Antibody Fv design against an S-protein homolog

The target is an S-protein homolog from Asteroideae.

Target sequence: MHLMRMLLATMMMLIVLRGRPVVHIQTEVNNLRFHCHSKDDDLGNGTRNAGEEYQIRFCLDVFGRLLFTCHFNWESKQREFYVYHQAPLTRTQPYCVRVWPNLECYWRVENDGFYIPQIFVPQPGDWVKRYWI

Starting Fv, with heavy (HC) and light (LC) chains each numbered sequentially: VH: EVQLVQSGAEVKKPGESLKISCKGSGYTSKYYYVGWVRQMPGKGLEWMGIISPFHSFTRYSPSFQGQVTISADKSISTAYLQWSSLKASDTAMYYCAREIDDREYFGAFAYWGQGTLVTVSS VL: QSVLTQPPSVSGAPGQRVTISCTGSSSYMGDDNDVHWYQQLPGTAPKLLIYGDDERPSGVPDRFSGSKSGTSASLAITGLQSEDEADYYCQSSDYDEMLSVFGGGTKLTVL

Folding the sequences together gives this model.
């Protein structure tokens, strides 16, 4: 009885300490269309205009790997990639920073591509980008 | 069970066009990538690119960008690889492959077609 | 593709253990890459042996195992059998770029 309660409390504390990821998709273009999903969850289609944001909130799989894919359309351009991939402790997620209690992950959409910060509060030139295709 | 069946062997001359196919069956998910892999005679495997049929999204290896077109018709679960103008150096075995459904991993090809031999000679 | 380096050949006697290495720069073999391994028997399509560095698909014997440390990945085959004589390829998949590349391949000979 005491051991079981201690194990449950420890697991709940580890879940709280890991936090919940939030993926922020921030757009500088109008009429950005997107469809985001994992293998098991389909978040549906969405649209955002310049200055707006879309947030994906989810719980980490404690023992597994979680991949969220987004397919983006803007004008005649498209791009599809993993906006989040759950990695082992030895892997980095350069688009994410820990802001207690959450893991905050950022993508900025511009007319020439997708940008991620090198640091949580980026300066000009700190963004790393992916191109439309 | 997932199965991939490719179109038959082709014998072509330089400058001709060609479109080969890869028909899948047994799919239980609409979110999957199909890849194309080249193997020149006596050589290793070369990753050419992938397509998401649901979104009609393609991604090419830099070595093959602009050299081939990858497309799909999701209504018949078929992916295509095509050339507008074949070269003798395009002589190779071409495989289509589909990702594993087990856990969320990118690029692990668990299901393979039987291959399509393309021969381009004068 | 020479960006992933594999030995051109390895050999072993029946019952022995062999390893096949796959190495590359951090851009191909870093933390953002998963490594997959394939067996290609003569005249056949490749078969997936290992994915995600160390996962074994259903139906693949546990004498096949994979590992990755730093910028080096390894396929180990124990209890070597004559039917293991084949070409073996590593593949690195990049989640960020949505691209993959194969190693040059390794011919395994069973003595």
């Amino acid at each position: 009885m005491h051991l079981m309660r201690m194990l449950l409390a420890t697991m709940m504390m580890l879940i709280v300490l890991r936090g919940r990821p939030v993926v922020h998709i921030q757009t500088e273009v109008n009429n950005l269309r997107f469809h985001c999903h994992s293998k098991d969850d389909d978040l549906g289609n969405g649209t955002r205009n310049a200055g707006e944001e879309y947030q994906i909130r989810f719980c980490l799989d404690v023992f597994g790997r979680l991949l969220f894919t987004c397919h983006f359309n803007w004008e005649s351009k498209q791009r599809e990639f993993y906006v989040y991939h759950q990695a082992p402790l030895t892997r980095t997620q350069p688009y994410c920073v820990r802001v207690w209690p959450n893991l905050e992950c950022y993508w900025r959409v511009e007319n020439d591509g997708f940008y991620i910060p090198q640091i949580f509060v980026p300066q000009p030139g700190d963004w790393v980008k992916r191109y439309w295709i | 069970e997932v199965q991939l069946v490719q179109s038959g062997a082709e014998v072509k001359k330089p400058g001709e066009s060609l479109k080969i196919s890869c028909k899948g069956s047994g799919y239980t998910s609409k979110y999957y990538y199909v890849g194309w892999v080249r193997q020149m005679p006596g050589k290793g495997l070369e990753w050419m690119g992938i397509i998401s049929p649901f979104h009609s999204f393609t991604r090419y290896s830099p070595s093959f960008q602009g050299q081939v077109t990858i497309s799909a018709d999701k209504s018949i679960s078929t992916a295509y690889l095509q050339w507008s103008s074949l070269k003798a150096s395009d002589t190779a075995m071409y495989y289509c492959a589909r990702e594993i459904d087990d856990r969320e991993y990118f690029g692990a090809f668990a299901y393979w077609g039987q291959g399509t031999l393309v021969t381009v000679s004068s | 593709q020479s960006v992933l380096t594999q030995p051109p050949s390895v050999s072993g006697a029946p019952g022995q253990r062999v390893t096949i290495s796959c190495t590359g720069s951090s851009s191909y073999m870093g933390d953002d890459n998963d490594v997959h391994w394939y067996q290609q028997l003569p005249g056949t399509a490749p078969k997936l042996l290992i994915y995600g560095d160390d996962e074994r698909p259903s139906g693949v014997p546990d004498r096949f195992s994979g590992s990755k440390s730093g910028t080096s990945a390894s396929l180990a085959i124990t209890g070597l059998q004559s039917e293991d004589e084949a070409d073996y390829y590593c593949q690195s998949s990049d989640y960020d770029e949505m691209l993959s590349v194969f190693g040059g391949g390794t011919k395994l000979t069973v003595l």

All structures and binding outcomes here are computed predictions, not measurements.

HC H55F + HC E104Y ranks about level with the starting design, which remains the parent. HC F55 gives up hydrogen bonds to target H35 and E80 for broader packing. HC Y104 leaves target K39 and L67 to lie against R65, H85 and Q86, hydrogen bonding to the last two. The swaps may both be neutral, or they may cancel.

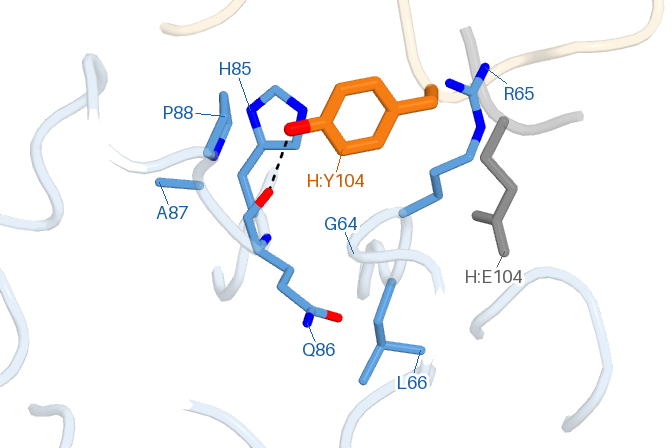
HC E104Y, with the old side chain in gray, the new one in orange, and target residues including R65, H85 and Q86 in blue. Throughout, dashed lines are the polar contacts of just the one model drawn; the text counts only contacts that most of the models share.

HC R103G + LC M98F outperforms the parent in silico. LC F98 keeps the methionine's contacts with target F81 and Y82 and adds E80, so a ring may fit this partly aromatic strand better. HC position 103 only grazes the target before and after, though glycine could free the loop to settle differently. Either swap could be responsible, and both carry forward.

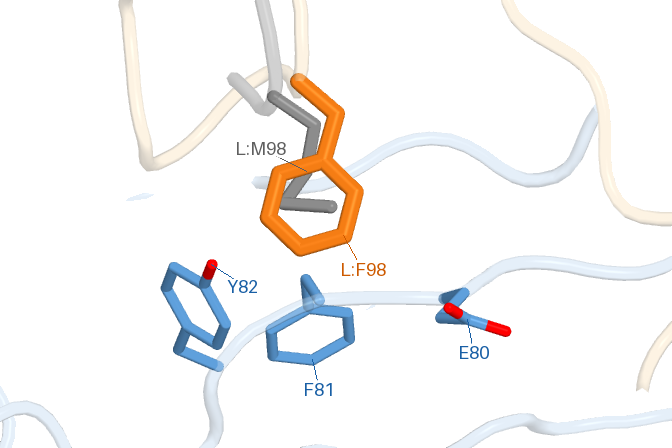
LC M98F beside target E80, F81 and Y82.

HC Y31T + LC Y95E ranks lower than the new parent. The shorter HC T31 still reaches target H37 but loses the packing against H35 and the hydrogen bond to D42. LC E95 gains a salt bridge to target R65 and a hydrogen bond to H85 while losing R91. The new polar contacts apparently do not make up for removing the two rings.

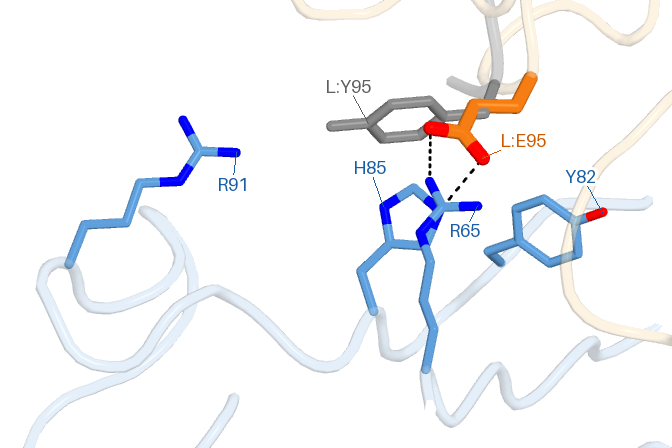
LC Y95E among target R65, Y82, H85 and R91.

The mutant HC H55F + HC D101Y underperforms in silico. Phenylalanine again cannot make the histidine's hydrogen bonds to target H35 and E80. HC D101 only brushes target K39, and the tyrosine replacing it finds no steady partner, so it seems to offer little in return.

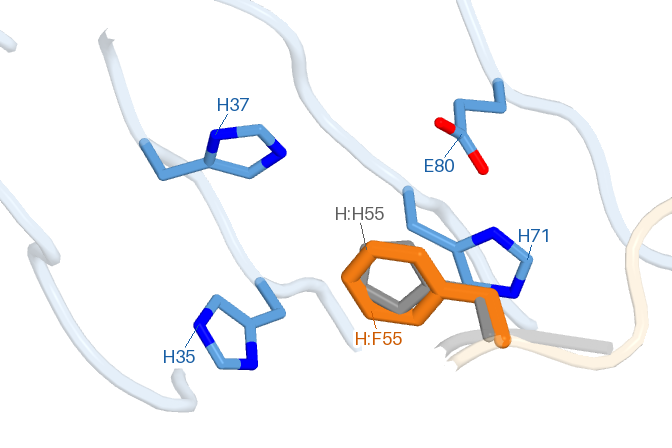
HC H55F with target H35, H37, H71 and E80.

With HC S56H + LC D31W, the design ranks lower. HC position 56 stays at the fringe of target Q78. LC W31 rests against target R91 and P94, but the nearby salt bridge from LC D34 to target R91 disappears. That charge pair may be worth more than the tryptophan's packing, although neither swap is tested alone.

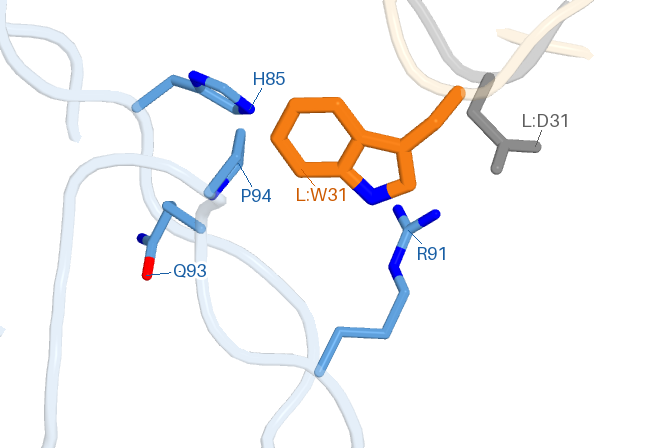
LC D31W near target H85, R91, Q93 and P94.

LC D53Q ranks higher and becomes the parent. Neither side chain makes a steady target contact from this CDR-L2 position, so direct contacts do not explain the gain. The effect may be indirect, since in CDR-H3 HC E104 picks up target H85 and A87, and HC Y105 picks up target P88.

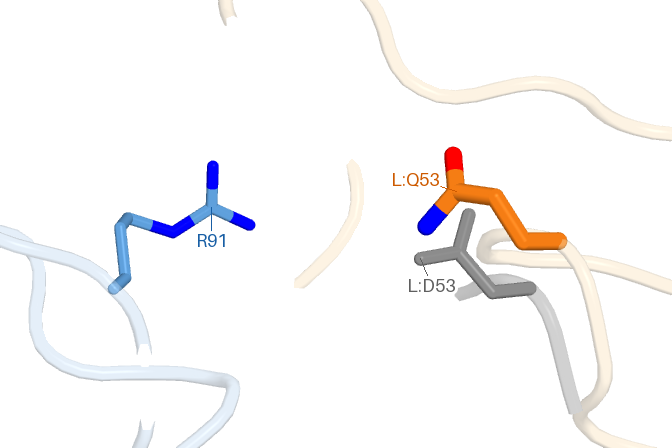
LC D53Q and target R91.

HC E104D underperforms the parent in silico. The aspartate forms a salt bridge with target R65 and a backbone hydrogen bond to R91, but loses the glutamate's packing against A87 and backbone hydrogen bond to H85. As the charge is unchanged, shorter reach is a plausible cause.

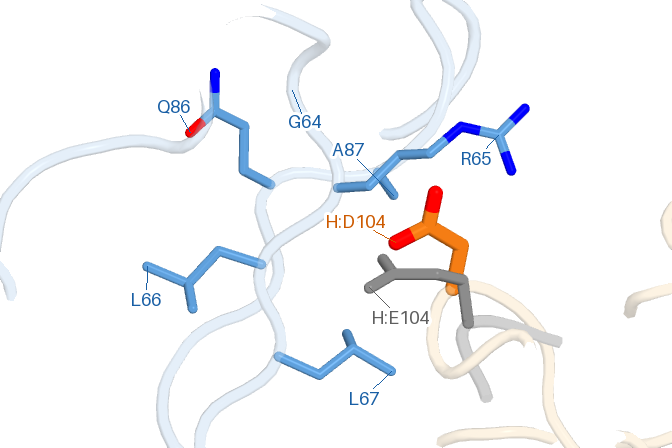
HC E104D with target residues including R65, L67, Q86 and A87.

HC H55F + HC E104D ranks far lower than the parent. HC D104 now pairs with target K39 but sits near the like-charged target D61, and HC F55 again lacks the hydrogen bonds to target H35 and E80. The drop exceeds that of HC E104D alone, which suggests that this polar site prefers histidine to a purely hydrophobic ring.

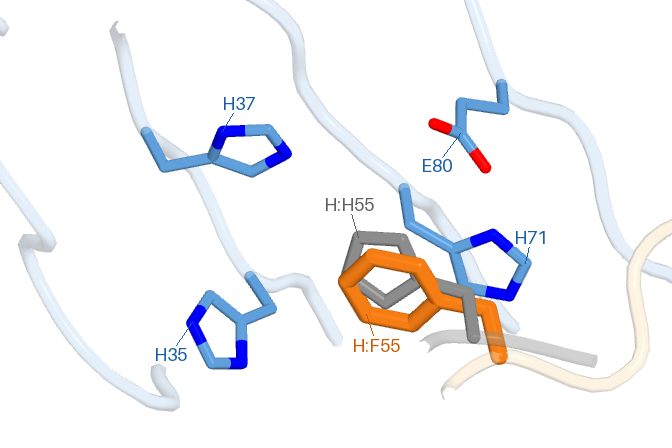
HC H55F among target H35, H37, H71 and E80.

The single swap HC S52D underperforms by a wide margin in silico. It replaces a small neutral side chain at the edge of target E80 with a carboxylate pressed against that acid, making charge repulsion the likely cause. HC F57 and HC R59 also lose contact with target I133.

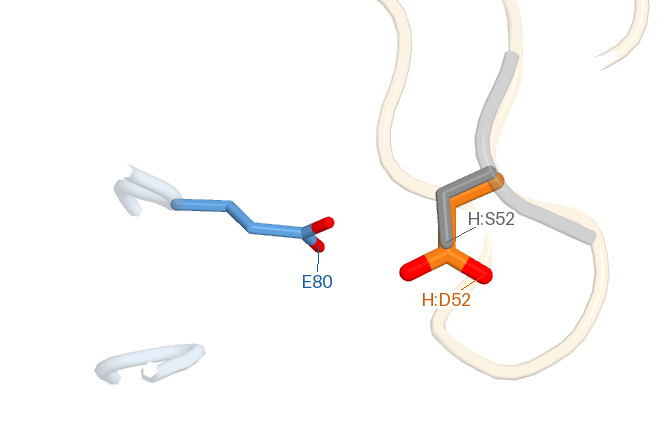
HC S52D next to target E80.

LC Y95F leaves the ranking essentially unchanged, and the parent keeps its tyrosine. Phenylalanine preserves the packing against target Y82, H85 and R91 and loses only a hydrogen bond to R91. The hydroxyl therefore appears dispensable.

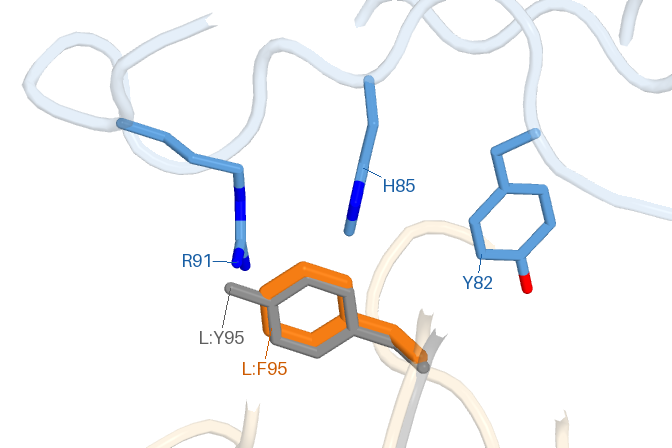
LC Y95F beside target Y82, H85 and R91.

HC Y33K + HC E104Y outperforms the parent in silico, and both swaps carry forward. HC Y104 lies against target R65, L67 and H85, a mixed surface suited to a large ring with a polar tip, and hydrogen bonds to the Q86 backbone. HC K33 loses the tyrosine's hydrogen bond and packing with target E80, though its positive charge may suit that neighborhood. Meanwhile HC S52 gains a hydrogen bond to target E80, and LC E55 a salt bridge to target R65. This mutant does not separate the two swaps' contributions.

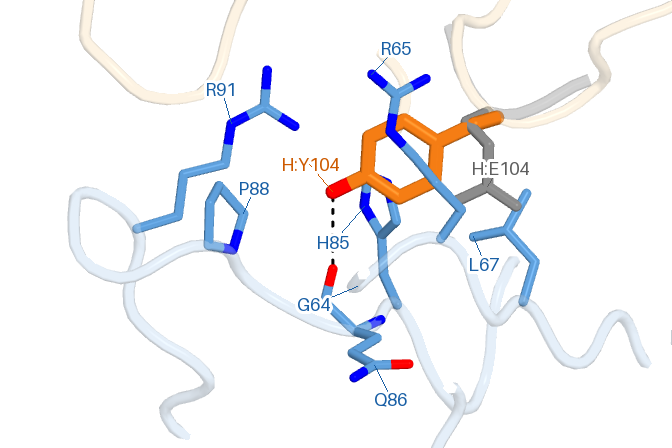
HC E104Y with target residues including R65, L67, H85 and Q86.

Against this parent, HC D101I + HC G103N ranks lower. Both new residues add contacts: HC I101 meets target K39, while HC N103 lies against target K39 and R65, hydrogen bonds to D40 and pairs its backbone with L66 and L67. However, HC D102 loses its salt bridge to target R65, and HC Y104 loses target L67 and the bond to Q86. The added contacts may be displacing more useful ones.

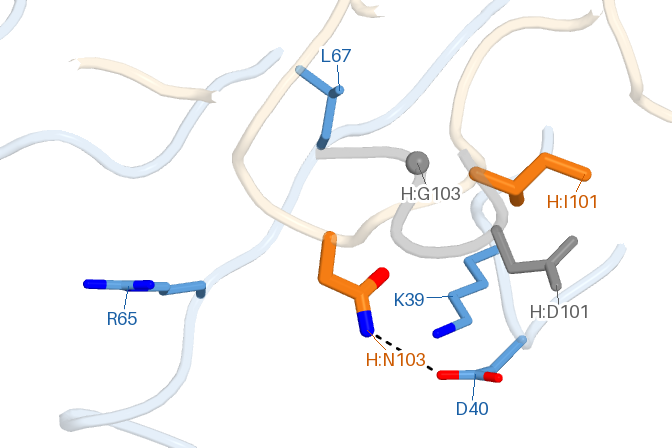
HC D101I + HC G103N near target K39, D40, R65 and L67, with the old binder laid onto the new pose.

LC Y95I + LC F98M underperforms in silico. LC I95 holds on to target Y82 and H85 but no longer reaches R91, while LC M98 touches the same three residues as the phenylalanine. Flat rings may fill these CDR-L3 sites better than aliphatic side chains, but the loss cannot be assigned to either swap.

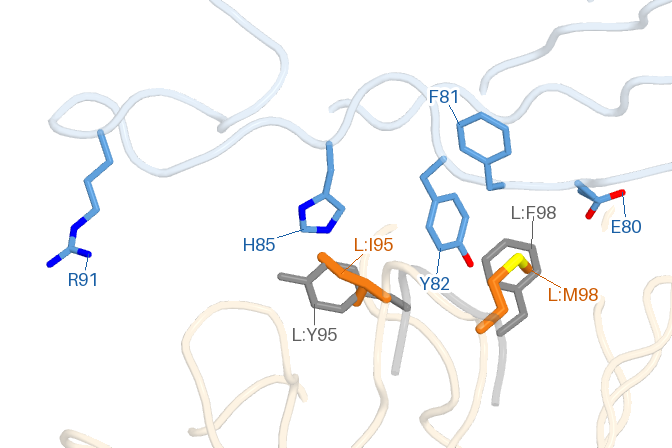
LC Y95I + LC F98M with target E80, F81, Y82, H85 and R91.

HC K33Y + LC F98M, which restores two starting residues, ranks lower than the parent. HC Y33 regains its hydrogen bond to target E80 as HC S52 loses its own. LC M98 keeps only target Y82, giving up E80 and F81. This fits a preference for phenylalanine at LC position 98, although that position never changes alone.

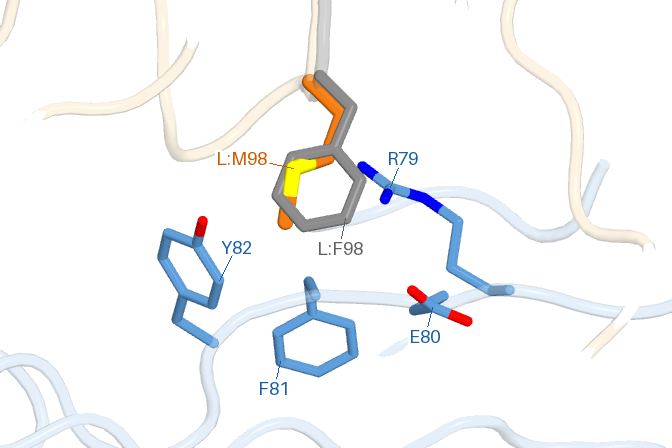
LC F98M beside target R79, E80, F81 and Y82.

The best design overall is HC Y33K + HC R103G + HC E104Y + LC D53Q + LC M98F. It ranks far higher than the starting design, and its interface is predicted with confidence.

Final sequence: VH: EVQLVQSGAEVKKPGESLKISCKGSGYTSKYYKVGWVRQMPGKGLEWMGIISPFHSFTRYSPSFQGQVTISADKSISTAYLQWSSLKASDTAMYYCAREIDDGYYFGAFAYWGQGTLVTVSS VL: QSVLTQPPSVSGAPGQRVTISCTGSSSYMGDDNDVHWYQQLPGTAPKLLIYGQDERPSGVPDRFSGSKSGTSASLAITGLQSEDEADYYCQSSDYDEFLSVFGGGTKLTVL

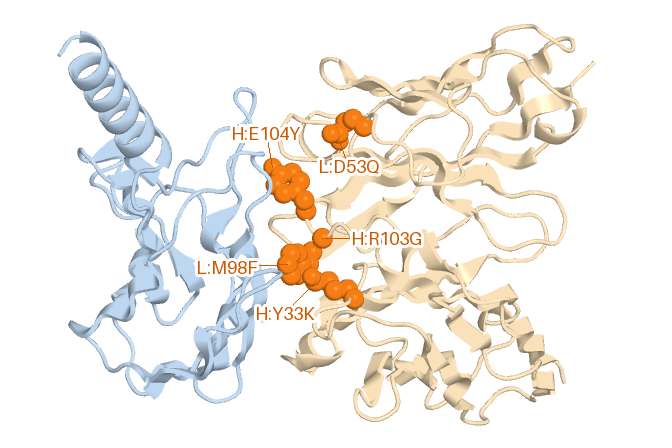
The whole final complex, with the target in pale blue, the binder in pale orange, and side chains that differ from the start as orange spheres.

The predictions favor a binder that lays aromatic side chains across the target's strands: HC Y31 on target H35 and H37, HC F57 on target H71 and Q78 through E80, and LC F98 on target E80 through Y82. LC position 95 accepts tyrosine or phenylalanine against target Y82, H85 and R91. In CDR-H3, the favored combination is glycine at HC position 103 and tyrosine at 104, the latter covering target R65, L67 and H85. Much of this evidence comes from paired swaps, and the role of HC F57 rests on modelled contacts alone.

Around target E80, the predictions favor hydrogen bonds from HC H55 and HC S52, with HC K33 nearby. Acidic side chains meet the target's arginines: HC D102 and LC E55 at R65, LC E97 at R79, LC D34 at R91 and LC D96 at R130. At LC position 53, which has no steady partner, neutral glutamine is preferred to aspartate. The changes to avoid are an acid at HC position 52, phenylalanine at HC position 55, aspartate at HC position 104, removal of the interface rings, and extra bulk that wins contacts at the cost of existing salt bridges.